Engineer: The target is a PaaI family thioesterase from Ferrovibrio sp.: MDGLSFLRHLLDSGTTPPGIGHTLDFSLQAVDAGSVTLTARPSKAHYNPLGTVHGGYAATVLDGAMALALHSTLPAGQGYTTTALTIHYTRPMTAESAPLRAIGKLVQRGGRAASATAELFDAEGRLCAHGSSALMIFDIPAAKA

The starting antibody Fv, with heavy (HC) and light (LC) chains each numbered sequentially: VH: EVQLVESGGGLIQPGGSLRLSCAASGLSISTNPMHWVRQAPGKGLEWVSVLLKSGKIKYADSVKGRFTISRNNSKNTLYLQMNSLRAEDTAIYYCARVQQHGGLSWGQGTLVTVSS VL: DIQMTQSPSSVSASVGDRVTITCRASQGIYWELAWYQQKPGKAPQLLIYAADFLESGVPPRFSGSGSGTDFTLTITSLQPEDFASYYCQQLGYSLRLTFGGGTKVEIK

Folding the sequences together gives this model.
Amino acid sequence: MDGLSFLRHLLDSGTTPPGIGHTLDFSLQAVDAGSVTLTARPSKAHYNPLGTVHGGYAATVLDGAMALALHSTLPAGQGYTTTALTIHYTRPMTAESAPLRAIGKLVQRGGRAASATAELFDAEGRLCAHGSSALMIFDIPAAKA
Amino acid sequence: EVQLVESGGGLIQPGGSLRLSCAASGLSISTNPMHWVRQAPGKGLEWVSVLLKSGKIKYADSVKGRFTISRNNSKNTLYLQMNSLRAEDTAIYYCARVQQHGGLSWGQGTLVTVSS
Amino acid sequence: DIQMTQSPSSVSASVGDRVTITCRASQGIYWELAWYQQKPGKAPQLLIYAADFLESGVPPRFSGSGSGTDFTLTITSLQPEDFASYYCQQLGYSLRLTFGGGTKVEIK
């Protein structure tokens, strides 16, 4: 299944793959080729010791949005991995900031490398963080017998 | 806590019609994929229909053209309109909701008996 | 559509036994498989999602394994409350669900 079809299947079925999105309570909200929107609902379990949403939480959501933006453009049989992640924080968040919205966009894709950006907004539409990533694209080896 | 409560089952003659209801609480059916699954007495589980988050609808071949899935968002209720009922439609009908991790959670079921 | 072949159709076992149930999909479904337990007169209950993840509250004697087309549910030490019917179910990209034929686990 190509990446766009796979992500649309997740959206249509209303499911989140097993993994970090389940643990951190974020999921797919919308997808088009090269563009992904995630929604997130952080809780006090996701706080730093000073009582705001941990910077690592926001970074994880933005990383997911950027990686899925690439995924939405890939044919079946290709994988990807993030090789660099840069995040800038512009506004502290709390559980009352939810639902958060992360918009990831593919900037450029070559044969083996890609770059993406993302922005994270609170429920009032205020920018809380943004970032960029570099990703590597590889062919998934033929399925083992 | 999510609860799904089916109703509207009963005894009906072949060729007849019934409408099943599934009242949901603890979630909004307008934003959750909802399924109907049935089980004939002493038999296994058979998928009947789905209303997806996108609004797309699918039916099992055995019921296509005879059954219609729908919803009333203001009542938070899912429906299954069953027309041209046959003896092989006799079953307990379950409403099921797809959880975020992909598994189903089920209501208690409502019995439909199609018999002369 | 994706057909699910579940075996065995029944098994007689004693408390403490290891029980293994298999499901085979007619084509690859990756990890999109669930297992359900059903007791007489009750609705099915989720045991395992995504092939090998335990649903909250499910005892650790239940485990799932497999990917692609071949999947297994294992009960490592059967308890009296485990005598029930078990079903696998695919949640593939067809958006049409299918169930295995079921396995009845009975007391020997």

Analyst: All structures and binding outcomes here are computed predictions, not measurements.

Engineer: Would L to I at LC position 95 make it bind any differently?

Analyst: Yes, more strongly, by prediction. This CDR3 residue keeps target H9 and D12 and adds S13, so the branched shape may fit that helix better. It becomes the baseline.

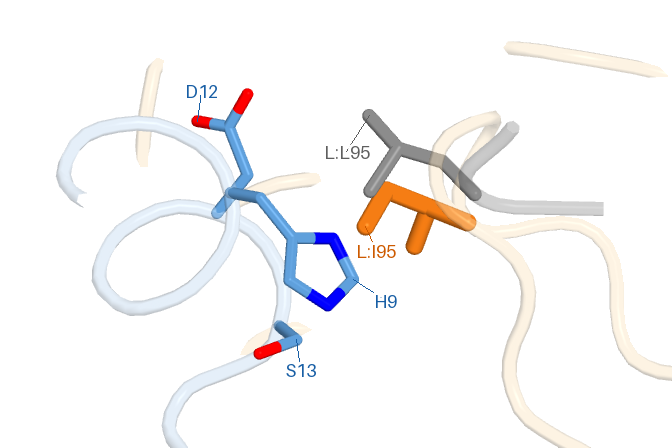
LC L to I at position 95 beside target H9, D12 and S13, with the old side chain gray, the new orange and the target blue. The close-ups each come from a single predicted structure, whose polar contacts are dashed; some don't hold up in repeat predictions, and the text doesn't count them.

Engineer: Would skipping LC A to D at position 50 with G to A at 92 mean missing a better binder?

Analyst: No, predicted binding falls sharply. LC D50 still meets target P18, and LC A92 only grazes target H9. Charge against a nonpolar proline may be costly, but neither change is isolated.

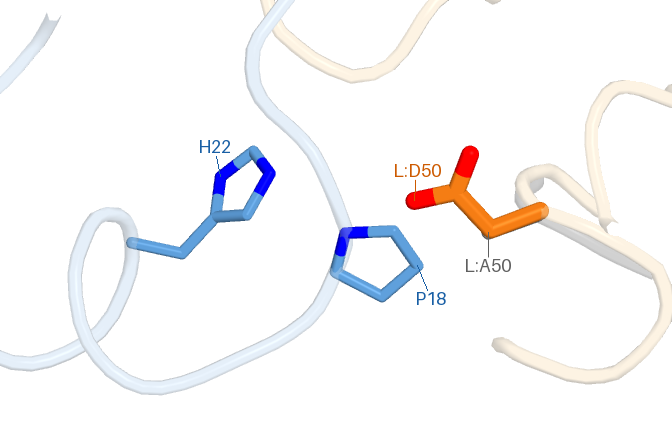
LC A to D at position 50, near target P18 and H22.

Engineer: Does K to R at HC position 53 weaken binding?

Analyst: Yes, in the prediction. The CDR2 lysine has no stable contact; arginine reaches target L11, but HC Q100 loses target H22.

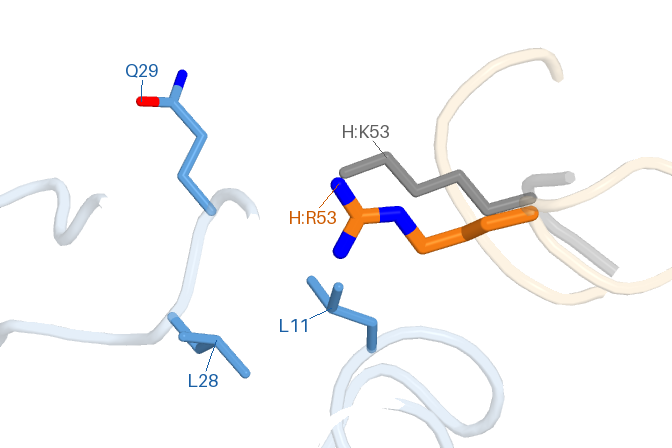
HC K to R at position 53, near target L11 and Q29.

Engineer: With HC Q to K at position 100 and LC F to Y at 53, does it hold on as well?

Analyst: No, less well, as modelled. LC 53 keeps target P18, while HC 100 retains only a backbone hydrogen bond to target T16, losing its other bonding and packing there and at H22. That may be the cost, though the changes come together.

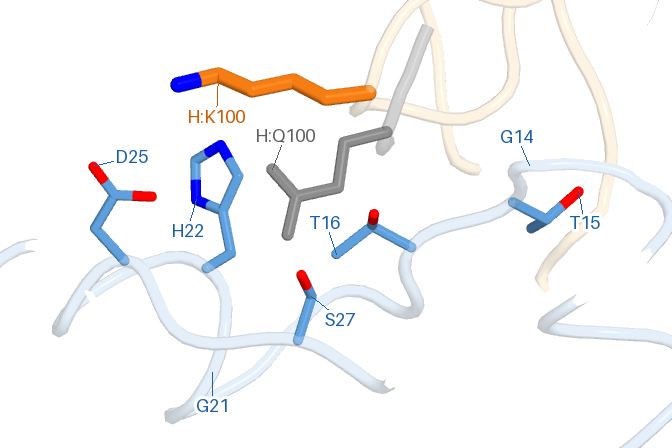
HC Q to K at position 100, near target T16 and H22.

Engineer: Would H to W at HC position 101 alter binding?

Analyst: Essentially no, by prediction. Histidine brushes target T16 and H22, whereas the larger CDR3 ring rests against both, plus P18 and G21. Losses elsewhere, including LC E32's hydrogen bond to target H9, may offset that. The baseline stays.

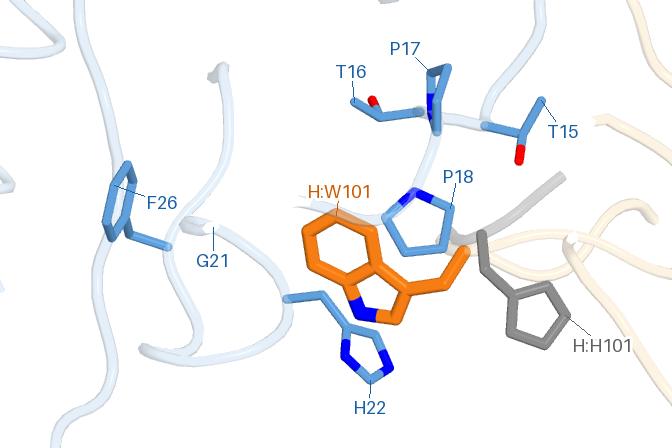
HC H to W at position 101, near target T16, P18, G21 and H22.

Engineer: Is a better binder lost by dropping HC G to D at position 102, with LC F to I at 53 and L to P at 91?

Analyst: No, the prediction is far worse, with no reliable pose to inspect. The original residues lie by target T15, P18 and S13, respectively. Replacing glycine or introducing proline could distort the CDR3 loops, but the culprit is unclear.

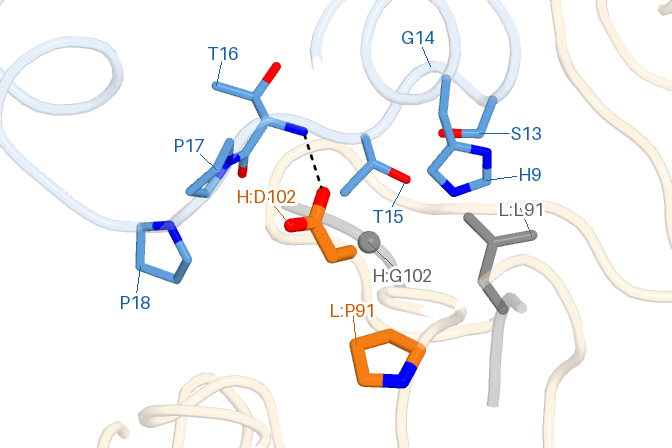
HC G to D at position 102 and LC L to P at 91, near target S13, T15 and P18.

Engineer: Do HC L to A at position 52, K to R at 53 and H to W at 101 together weaken binding?

Analyst: No, they are predicted to strengthen it, giving a new baseline. HC 52 eases off target D12, and HC S54 gains hydrogen bonds to it. HC R53 packs against target L11 and D12 and bonds to Q29's backbone, while HC W101 spreads from target T16 to S27. Neither the arginine nor the tryptophan helps alone, so alanine may make room for them to work.

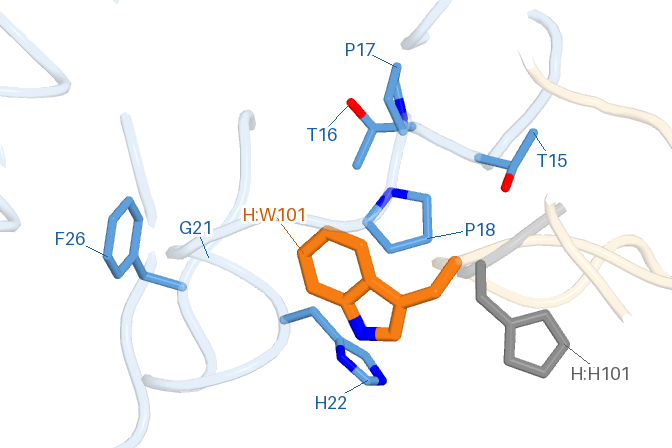
HC H to W at position 101, near target T16, P18 and H22.

Engineer: Does P to H at HC position 33 hold the target as well?

Analyst: No, the modelled hold is much weaker. Proline in CDR1 sits against target S13 and G14; histidine adds hydrogen bonds to the D12 and G14 backbone. But HC R53 loses target L11 and Q29, suggesting the bulkier ring displaces its neighbours.

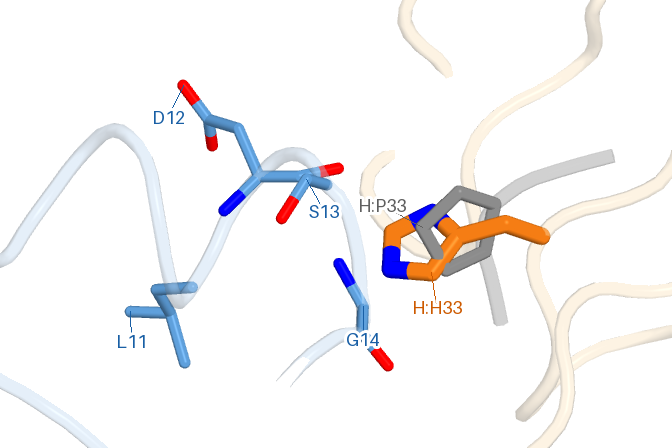
HC P to H at position 33, near target D12, S13 and G14.

Engineer: Would HC W to Y at position 101, with LC Y to K at 30 and Y to N at 49, make a difference?

Analyst: Yes, predicted binding is far weaker. HC 101 loses target T16, G21 and S27. LC 30 leaves target F6 and P17, and LC 49 leaves P18 and H22. Shrinking the aromatic cover probably hurts, though the blame can't be divided.

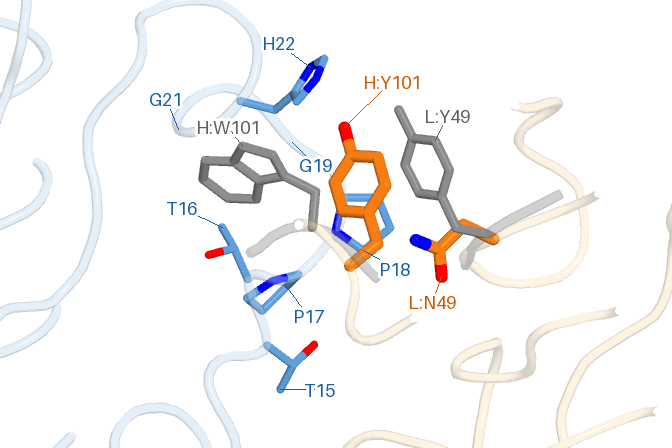
HC W to Y at position 101 and LC Y to N at 49, near target P18 and H22.

Engineer: Would passing over P to V at HC position 33 forfeit an improvement?

Analyst: No, expected binding is about the same. Valine, similarly compact, keeps target S13 and G14. HC R53 again loses target L11 and Q29, so that loss alone can't explain the histidine result.

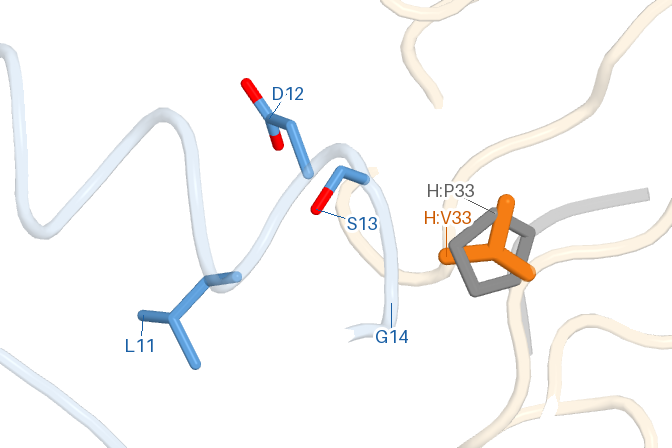
HC P to V at position 33, near target S13 and G14.

Engineer: Does HC P to A at position 33 with LC Y to W at 93 weaken binding?

Analyst: No, predicted binding strengthens, and both enter the baseline. HC A33 keeps only target S13. LC W93 retains target M1 and H9 and adds F6, plausibly through its broader ring, though either change could be responsible.

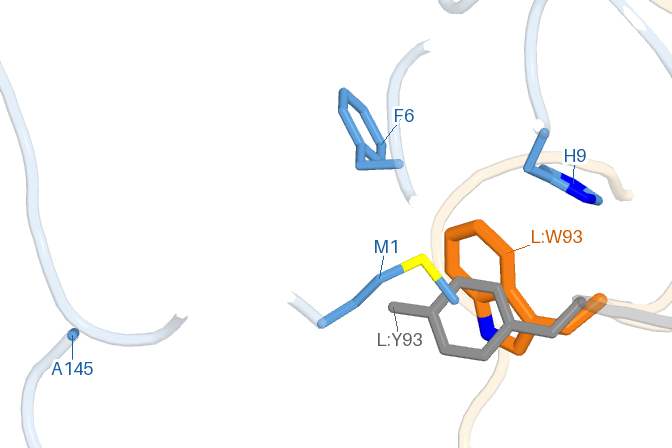
LC Y to W at position 93, near target M1, F6 and H9.

Engineer: Does S to K at HC position 54 hold on as well?

Analyst: Yes, just as well in the model. Hydrogen bonds to target D12 give way to packing against L11 and D12, apparently an even trade. Serine stays.

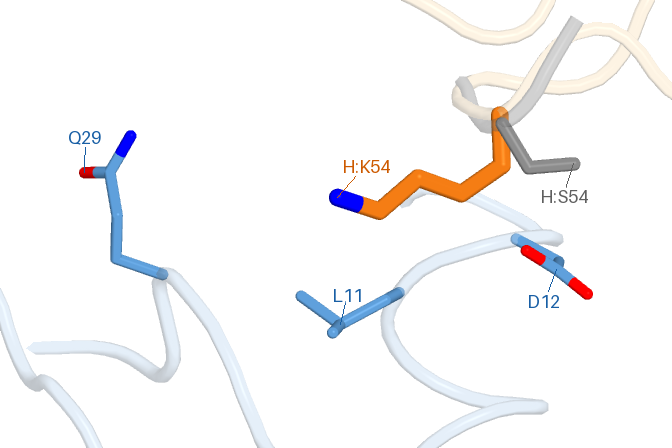
HC S to K at position 54, near target L11 and D12.

Engineer: Would Y to S at LC position 30 shift binding?

Analyst: Not appreciably, by prediction. This CDR1 position loses target F6, perhaps cheaply because LC W93 also covers it. Tyrosine stays.

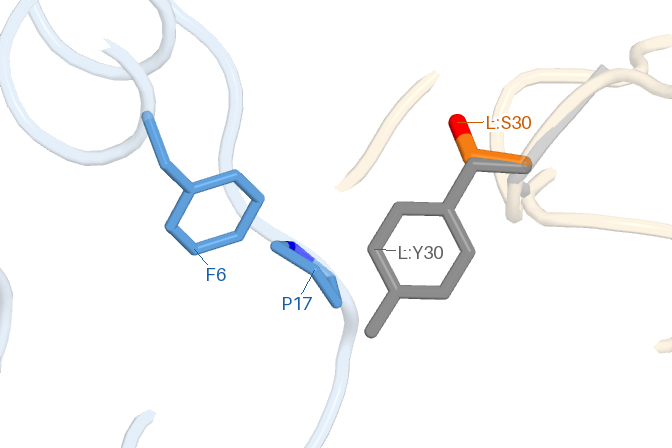
LC Y to S at position 30, near target F6 and P17.

Engineer: Would leaving out Y to R at LC position 49 mean missing a gain?

Analyst: No, predicted binding declines. This framework tyrosine lies against target P18 and hydrogen-bonds to H22; arginine only skims them. LC W31 also loses target P18, suggesting the ring supports a wider patch.

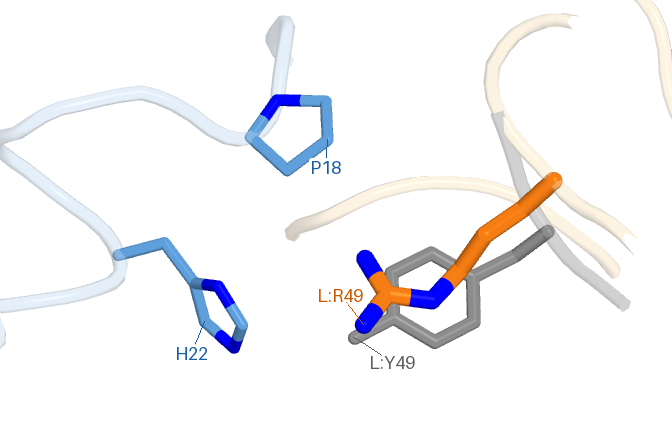
LC Y to R at position 49, near target P18 and H22.

Engineer: Does Y to L at LC position 30 weaken binding?

Analyst: No, modelled binding looks unaffected. Like serine, leucine loses target F6, so that contact seems dispensable. The baseline stays.

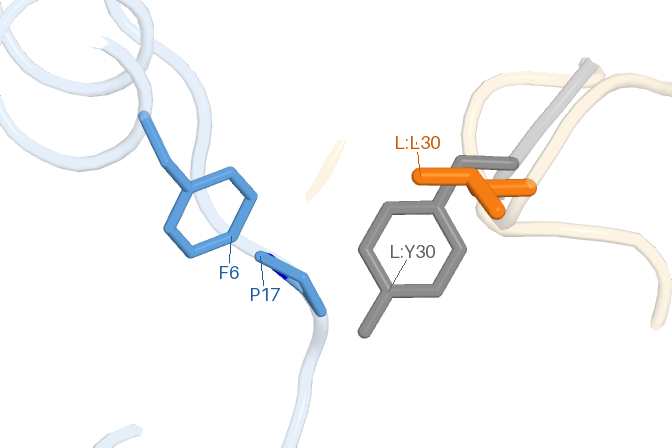
LC Y to L at position 30, near target F6 and P17.

Engineer: Which design is best overall?

Analyst: The one carrying HC A33, A52, R53 and W101 with LC W93 and I95, predicted to bind far better than the start: VH: EVQLVESGGGLIQPGGSLRLSCAASGLSISTNAMHWVRQAPGKGLEWVSVLARSGKIKYADSVKGRFTISRNNSKNTLYLQMNSLRAEDTAIYYCARVQQWGGLSWGQGTLVTVSS VL: DIQMTQSPSSVSASVGDRVTITCRASQGIYWELAWYQQKPGKAPQLLIYAADFLESGVPPRFSGSGSGTDFTLTITSLQPEDFASYYCQQLGWSIRLTFGGGTKVEIK

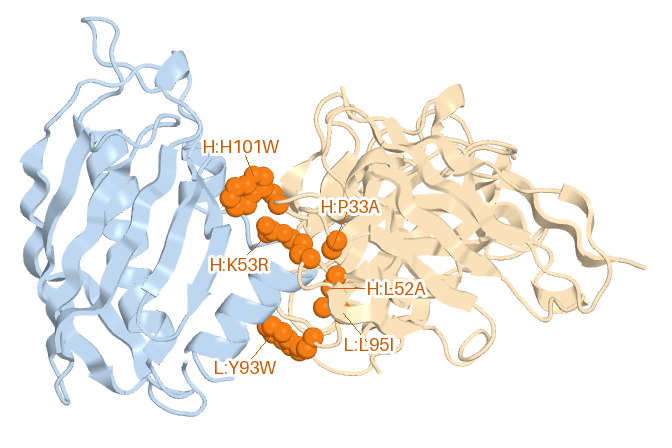
The final complex, with the target pale blue, the binder pale orange and changed side chains as orange spheres.

Engineer: What does this target want from a binder?

Analyst: The predictions favor aromatic cover over target P17, P18 and H22, from HC W101 and LC W31, Y49 and F53. HC Q99, Q100 and G102 use their backbones to hydrogen-bond with target T15 and T16. Along the target's helix, the preference is for LC W93 at F6 and H9, branched LC I95 at S13, and small residues at HC 33 and 52. Target D12 is met by polar partners, including HC S54 and a salt bridge from HC K56. LC 30 and HC 54 tolerate some variation.

The predictions argue against bulk at HC 33, arginine at HC 53 on its own, and replacing LC Y49. Less certainly, because these appear only in combinations, they disfavor charge at LC 50 or HC 100, and disturbing HC G102 or LC L91.